Changing a nanobody against a Streptomyces DUF3291 protein

The starting design is a 121-residue nanobody that sits across helices and strands of its target, a DUF3291 domain-containing protein from Streptomyces. All structures and binding outcomes here are computed, not measured.

Target: MRQTIVRSPWQPGPRTGTSDGPALVSVTDFTADTFRQSWSVALAGLRLRRTWPVTPGAIGLWLWADPMRRRSGSVSVWTDEERLGEFIGRSDHVQIMRAHRGRGLLRSTAWESERFDMAGAWAHAHRFITEEHS

Starting nanobody: ELQLVESGGGLVQAGGSLTVSCAASGFTFSNYHMGWSRQAPGKERELVAGIAYAGFTLYADTVKGRFTISRDNAKNTLYLQMNSLKPEDTAMYYCARLLSFDRNALENAYWGQGTQVTVSG

Predicted starting complex, target first:
């Protein structure tokens, strides 16, 4: 069965575009138990996206979904691991994760690059998102 | 500075139970996925169980229903409760800090020196 990944436009953060310096890319992939929970996660993602211009250390963000498979997630890009960690612990993010714990399956990955390459980052994330799981 | 110290391993009879634990320091524990891996002599290391920073869990099929992973973020401690132990569970068990939360989680993991679990009988 073919996967159909819908991707948002790039949402810049406060650190976007100043240099092709080091970056940490983080990918999340959530498969909801129901379509209702899938919509709930997608809406939560849109709310987080609104905060991106003021999210410390953020270079940018894509949101993505495969609605027919109840999957959605994000590809976020950070100046370093510490800034990602601060976002992970942010109260709005924590509340979203708690609301959906036990209502689906989470996958995630992250990697560092010495020079951020937007096209390369998406290509790598897309491979993770589309790789087969059992 | 980053340290993962496992404890609680030992010898146990088949069918018995054992809890291993891992004390973490040198990083913000609550921000990371954590897991347990194991390696038996002559075998490759395998991910036994994982727990995401938000409490999502995953288990290897060989331990599902018998093992329970948990974390206490206030104490920076990771646990693995092992029930209905079999001789095949004999291995060195490693606490792991995970960058990825999936089947390939061990590729970029940081892990400790391990604690030996031996199941006899």
């Amino acid at each position: 069965m073919r996967q159909t990944i819908v991707r948002s436009p790039w949402q810049p953060g406060p650190r976007t575009g100043t240099s092709d310096g080091p970056a940490l890319v983080s990918v999340t992939d959530f498969t909801a138990d129901t379509f209702r929970q899938s919509w709930s996660v997608a809406l939560a993602g849109l709310r987080l996206r609104r905060t991106w211009p003021v999210t410390p250390g953020a270079i940018g963000l894509w949101l993505w979904a495969d609605p027919m498979r109840r999957r959605s997630g994000s590809v976020s890009v950070w100046t370093d691991e510490e800034r990602l960690g601060e976002f992970i612990g942010r109260s709005d993010h924590v509340q979203i994760m708690r609301a959906h714990r036990g209502r689906g399956l989470l996958r995630s990955t992250a990697w560092e690059s010495e020079r951020f390459d937007m096209a390369g980052a998406w290509a790598h994330a897309h491979r993770f998102i589309t790789e087969e799981h059992s | 500075e980053l340290q993962l110290v496992e404890s609680g391993g030992g010898l146990v009879q088949a069918g018995g139970s054992l809890t291993v634990s891992c004390a973490a320091s040198g990083f913000t524990f609550s921000n990371y996925h954590m897991g347990w891996s194991r390696q038996a002599p002559g075998k490759e290391r395998e991910l036994v169980a994982g727990i995401a920073y938000a409490g999502f869990t995953l288990y290897a099929d060989t331990v599902k229903g018998r093992f329970t992973i948990s974390r206490d973020n206030a104490k920076n401690t990771l646990y693995l409760q092992m029930n209905s132990l079999k001789p095949e569970d004999t291995a060195m068990y490693y606490c792991a800090r995970l960058l990825s939360f999936d089947r390939n989680a061990l590729e970029n993991a940081y892990w400790g020196q391990g604690t030996q679990v031996t199941v006899s009988g």

Numbering runs sequentially along each chain, not by an antibody scheme. In the binder's CDR1, N31, Y32 and H33 hydrogen-bond to target G85, E81 and S108, respectively. In CDR2, Y53 lies against target I88 and H93, A54 meets target M97 and R101, and F56 nestles among target F30, M97, H100, R101 and L106. CDR3 follows the target strand from R107 to A110, with binder F101 pairing backbone to backbone with target S108.

Each trial changes the reference, meaning the best design so far.

Q: Is F101Y predicted to strengthen or weaken binding?

A: Neither; predicted binding stays about the same. Tyrosine keeps the backbone bond to target S108 and adds contact with target L106, to no clear benefit. The starting design remains the reference.

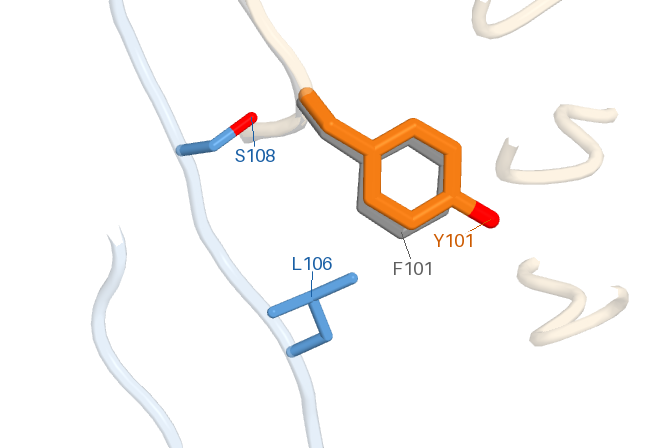
F101Y beside target L106 and S108, with the old side chain gray, the new one orange and target residues blue. In every panel, a dashed line is a polar contact in that particular model; some don't hold up in repeat predictions, and the text doesn't count them.

Q: Would dropping E107G mean missing a better binder?

A: Yes; predicted binding is far better, and this becomes the reference. Neither residue holds a steady contact with the target, but binder R97 gains a salt bridge to target E81, and binder F101 reaches target L106. Removing the glutamate may free R97 or let CDR3 settle differently.

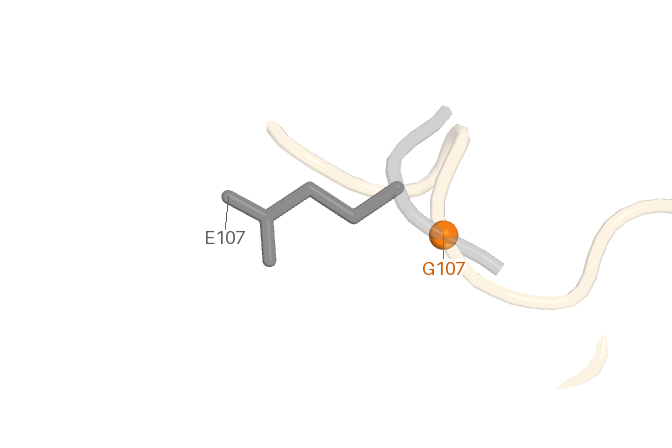
E107G, with no target residue near enough to be drawn.

Q: Were the binder to carry G55W and D102S, how would it fare?

A: Likely better than the reference, so both changes carry forward. Where glycine only grazes target R101, tryptophan covers V94, M97, R98 and R101. Serine gives up the aspartate's packing against target R107 and F128, and binder H33 loses its bond to target S108. Burying more helix surface plausibly drives the gain, though neither change is tested alone.

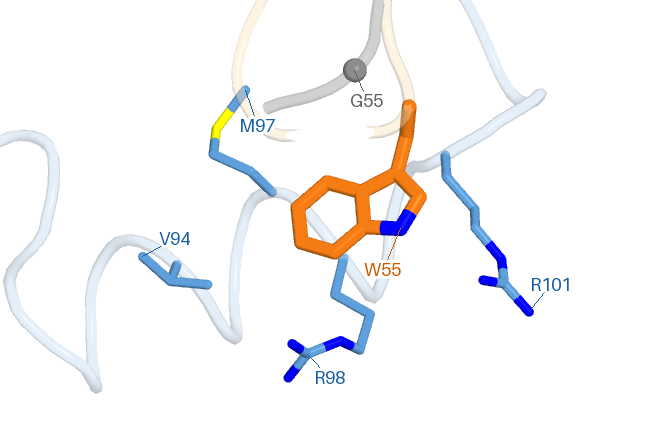
G55W with target V94, M97, R98 and R101.

Q: If the reference acquires Y32N and W55Q, which way does predicted binding move?

A: Sharply downward. Asparagine scarcely reaches target E81, where the tyrosine rests, and glutamine keeps only R101 from the tryptophan's target patch. Binder Y53 also loses its hold on target H93, V94 and M97. Either swap of a ring for a smaller amide could be responsible.

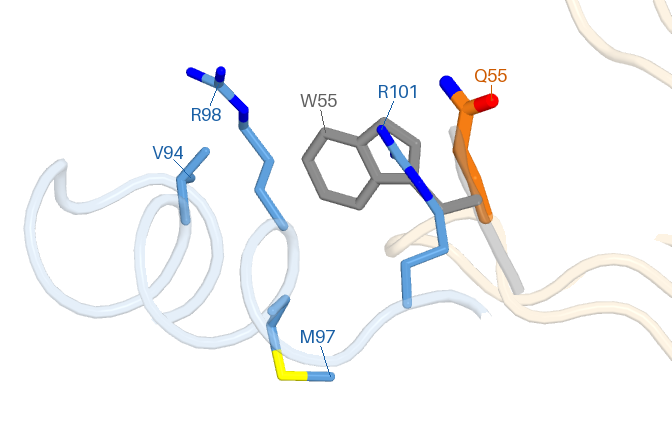
W55Q with target V94, M97, R98 and R101.

Q: Are N31S, W55D and S100T together predicted to strengthen or weaken binding?

A: They are predicted to weaken it. Serine hydrogen-bonds to the backbone of target G85, threonine bonds to target T109, and aspartate forms a salt bridge with target R101. These polar contacts apparently fail to repay the loss of tryptophan's broad cover of the helix.

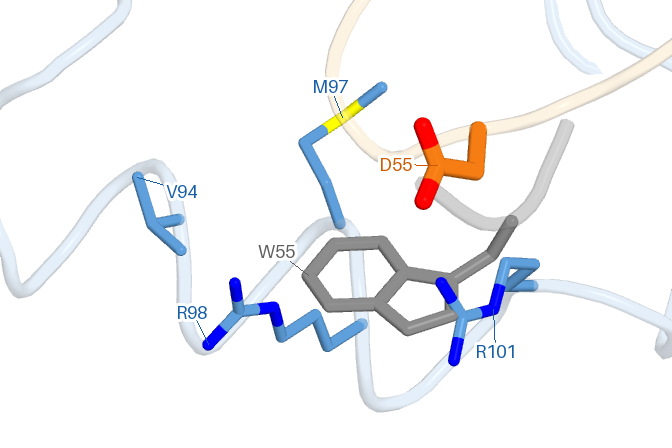
W55D with target V94, M97, R98 and R101.

Q: Would passing over F101Y with N104G and L106G mean missing a better binder?

A: Yes; predicted binding improves, and all three join the reference. Tyrosine keeps the contact with target L106 and the backbone pairing with S108, while binder positions 104 and 106 make no lasting target contact before or after. Nearby, binder S100 gains a bond to target T109, and binder S102 meets target R107. Since F101Y alone is neutral earlier, the glycines may be helping the loop fit the strand, but they are not tested separately.

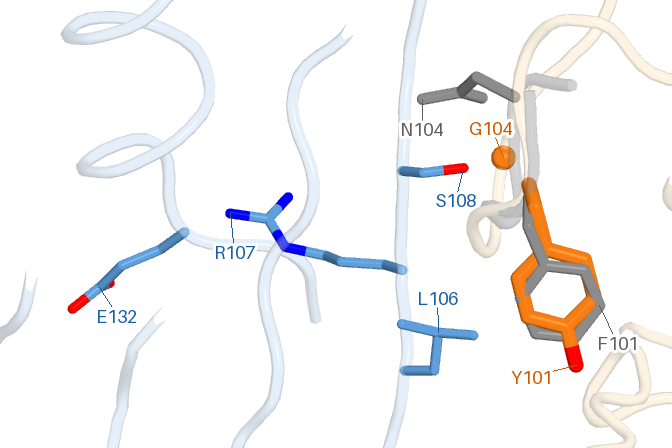
F101Y and N104G with target L106, R107, S108 and E132.

Q: How would a binder carrying Y53W fare against the reference?

A: Likely far worse. Tryptophan keeps target I88 and M97 but exchanges V94 for H93, and binder W55 loses its hydrogen bond to the backbone of target M97. The bulkier ring may disturb how CDR2 sits.

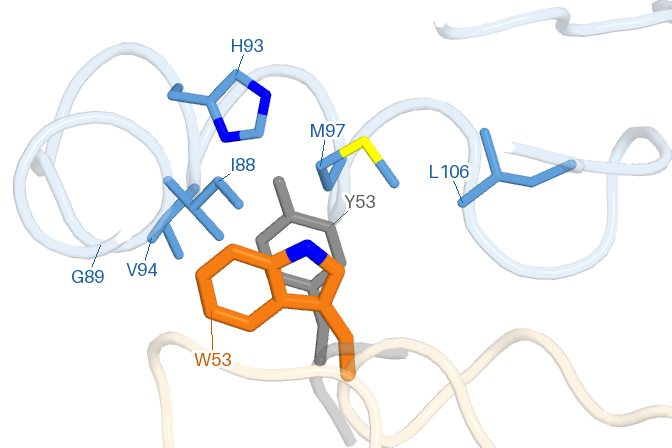
Y53W with target I88, G89, H93, V94, M97 and L106.

Q: Suppose the reference acquires N31Y, W55Y and S102W. Where does predicted binding go?

A: Steeply down. Binder Y31 adds target E86 and G89, and binder W102 adds target F128. Tyrosine at 55 still lies against target M97, R98 and R101, but lacks tryptophan's bond to the M97 backbone. That loss may matter, although the combined changes leave the cause open.

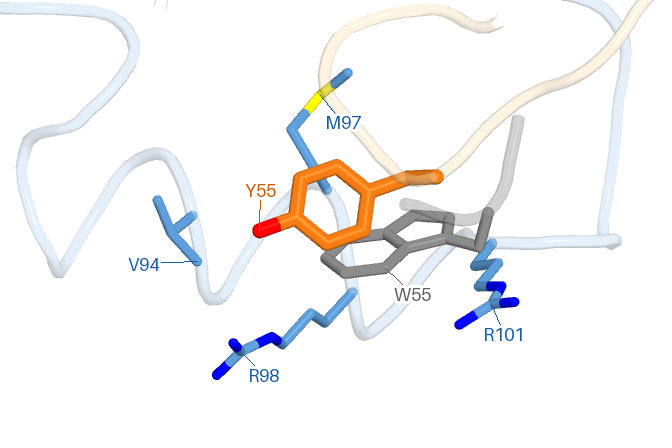
W55Y with target V94, M97, R98 and R101.

Q: Is S100T alone predicted to strengthen or weaken binding?

A: It is predicted to strengthen it, and it enters the reference. Both serine and threonine touch and hydrogen-bond to target T109, so the local contacts do not explain the gain. Threonine's branched side chain favors an extended backbone, which may steady CDR3. Farther off, binder N31 regains its bond to the backbone of target G85.

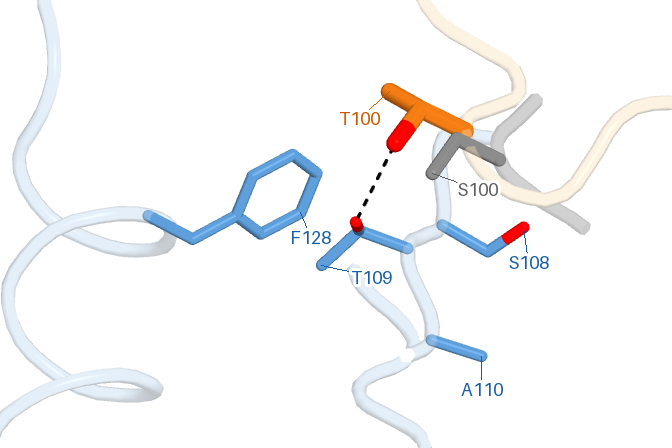
S100T with target S108, T109, A110 and F128.

Q: Would leaving out N108L mean missing a better binder?

A: No; predicted binding declines greatly. Leucine touches target A110 and E112, but its side chain cannot reproduce asparagine's hydrogen bond to the A110 backbone. Binder L99 loses its backbone pairing with A110 too, suggesting that the asparagine helps fasten this end of the loop.

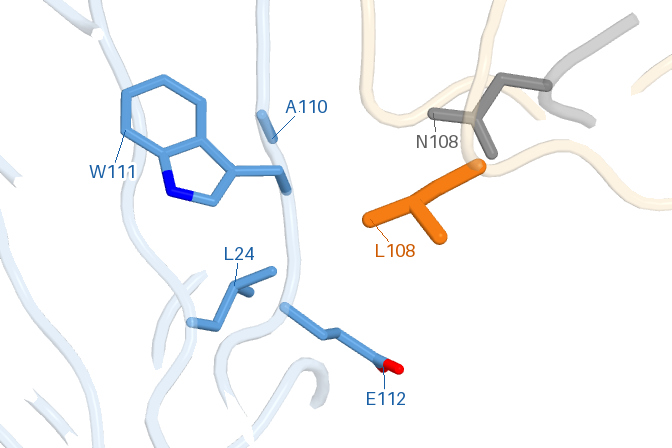
N108L with target L24, A110, W111 and E112, the old binder overlaid on the new pose.

Q: Were the binder to carry Y53V, T100N and S102E, how would it fare?

A: Likely worse than the reference. Valine retains target I88 but loses tyrosine's contacts with H93, V94 and M97, and asparagine loses threonine's bond to target T109. Glutamate gains a salt bridge to target R107, seemingly too little to compensate.

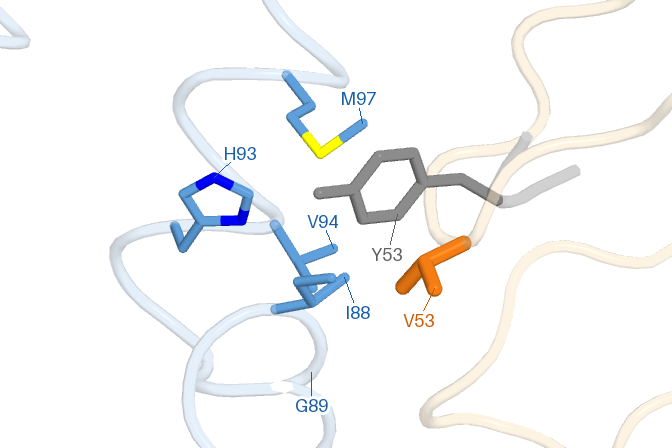
Y53V with target I88, G89, H93, V94 and M97.

Q: If the reference acquires Y101A, which way does predicted binding move?

A: Far downward. Tyrosine rests against target L106 while its backbone pairs with target S108. The alanine variant cannot be placed reliably on the target, so its contacts are unknown. The ring may be needed to support that pairing.

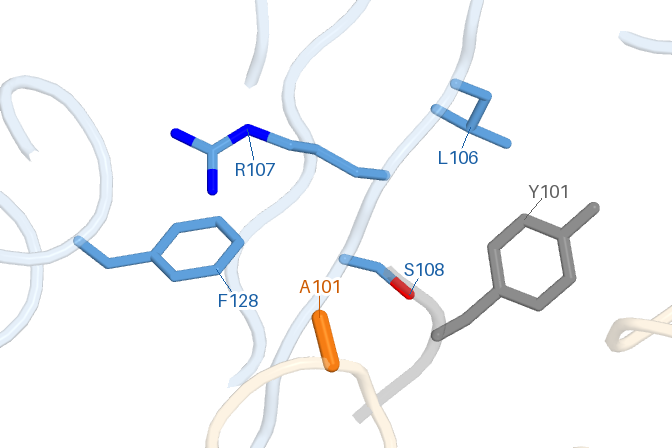
Y101A with target L106, R107, S108 and F128.

Q: Is F56I predicted to strengthen or weaken binding?

A: It is predicted to weaken it greatly. Phenylalanine spans target F30, M97, R101 and L106, whereas isoleucine reaches only L106. Binder W55 also loses its bond to target M97. This hollow between helix and strands seems to need a ring's reach as well as hydrophobicity.

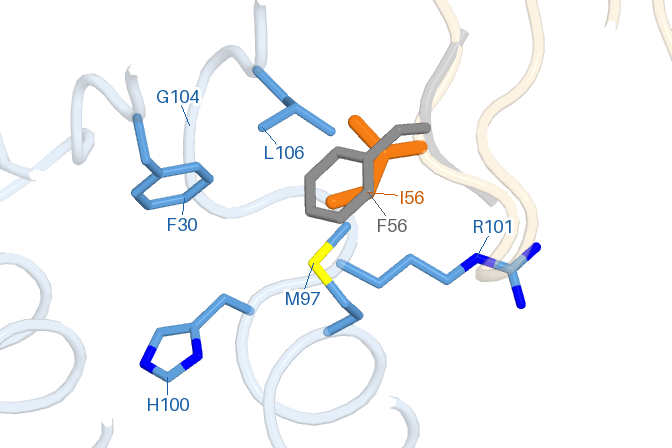
F56I with target F30, M97, H100, R101, G104 and L106.

Q: Would skipping W55D with Y101F mean missing a better binder?

A: No; predicted binding is far worse. Aspartate merely brushes target R101, giving up tryptophan's hold on M97 and R98, and binder Y53 loses its bond to target H93. Phenylalanine preserves the contacts with target L106 and S108, so the visible losses center on CDR2.

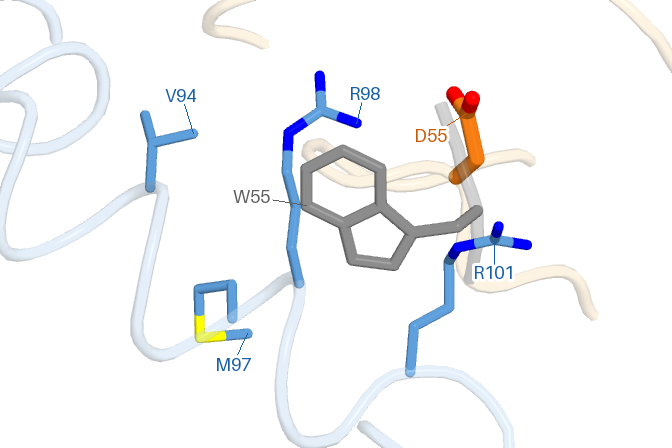
W55D with target V94, M97, R98 and R101.

Q: How would a binder carrying only W55D fare against the reference?

A: Likely worse. The same helix contacts disappear, now attributable to this change alone, and no salt bridge forms with target R101. The decline is milder than with Y101F included, hinting that binder Y101 helps in this setting, though the contacts do not show why.

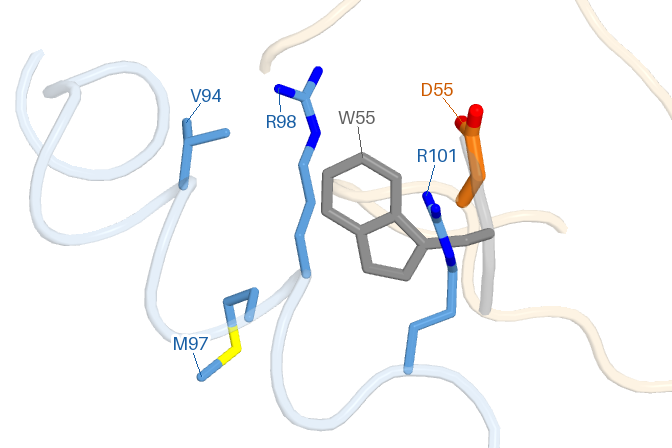
W55D beside target V94, M97, R98 and R101.

Q: Suppose the reference acquires Y32K and R103N. Where does predicted binding go?

A: Sharply down. Despite its opposite charge, lysine hardly meets target E81, against which the tyrosine lies. Asparagine loses arginine's faint contact with target H133, and binder Y53 and W55 lose their hydrogen bonds to the helix. Losing the ring is a plausible cause, but R103N may contribute.

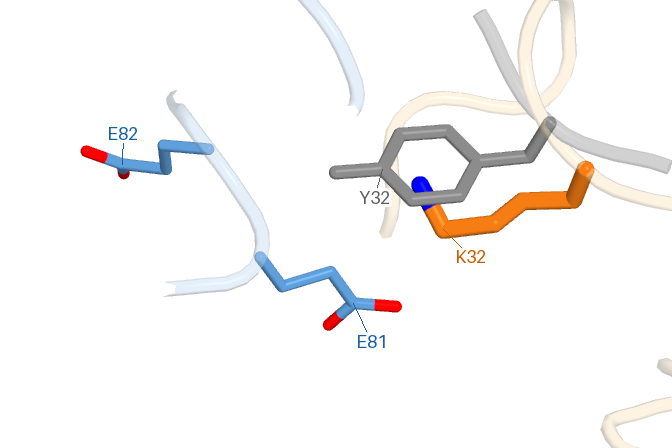
Y32K with target E81 and E82.

Q: Is F56H predicted to strengthen or weaken binding?

A: It is predicted to weaken it greatly. Histidine touches target L105 and L106 and bonds to the L106 backbone, but gives up phenylalanine's contacts with target F30, M97 and R101. A smaller, more polar ring appears to suit this largely hydrophobic hollow poorly.

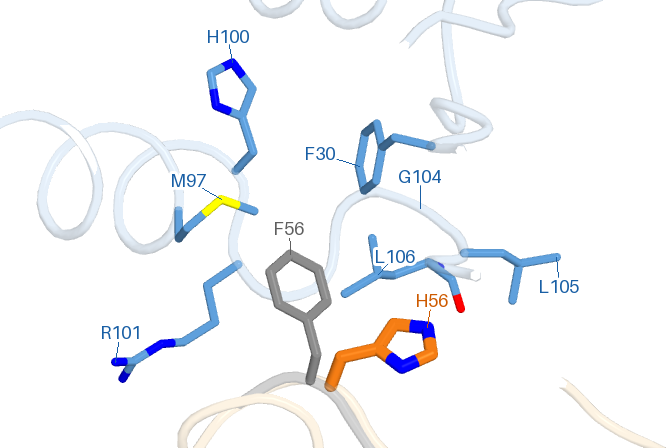
F56H with target F30, M97, H100, R101, G104, L105 and L106.

The best design overall carries G55W, S100T, F101Y, D102S, N104G, L106G and E107G. It is predicted to bind far better than the start, and its interface is modelled with confidence.

Final nanobody: ELQLVESGGGLVQAGGSLTVSCAASGFTFSNYHMGWSRQAPGKERELVAGIAYAWFTLYADTVKGRFTISRDNAKNTLYLQMNSLKPEDTAMYYCARLLTYSRGAGGNAYWGQGTQVTVSG

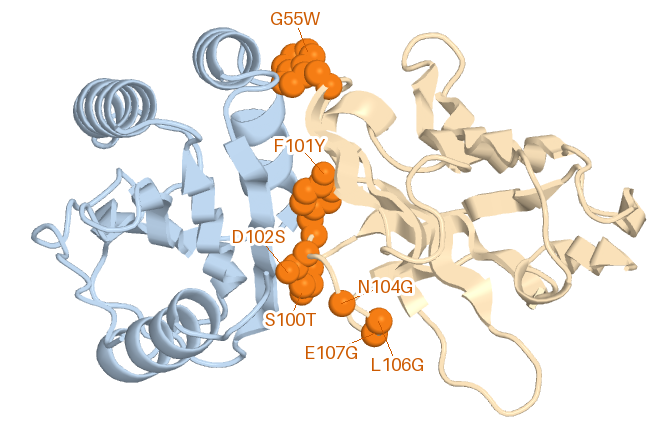
The final complex, with the target pale blue, the binder pale orange and side chains that differ from the start shown as orange spheres.

Against this target, the predictions favor a closely fitted aromatic CDR2: Y53 against target I88, H93, V94 and M97, W55 across target M97, R98 and R101, and F56 in the hollow by target F30 and L106. Along the target strand, they favor threonine at binder position 100, an aromatic ring at 101 and asparagine at 108, with backbone pairing from binder L99 and Y101. Glycine is favored at binder 107, and possibly at 104 and 106, despite making no steady target contact. Binder Y32 and R97 hold target E81.

The predictions disfavor resizing the CDR2 rings, replacing them with small polar or charged side chains, and removing the hydrogen-bonding group of binder N108. In these trials, a new salt bridge or hydrogen bond does not make up for lost aromatic packing.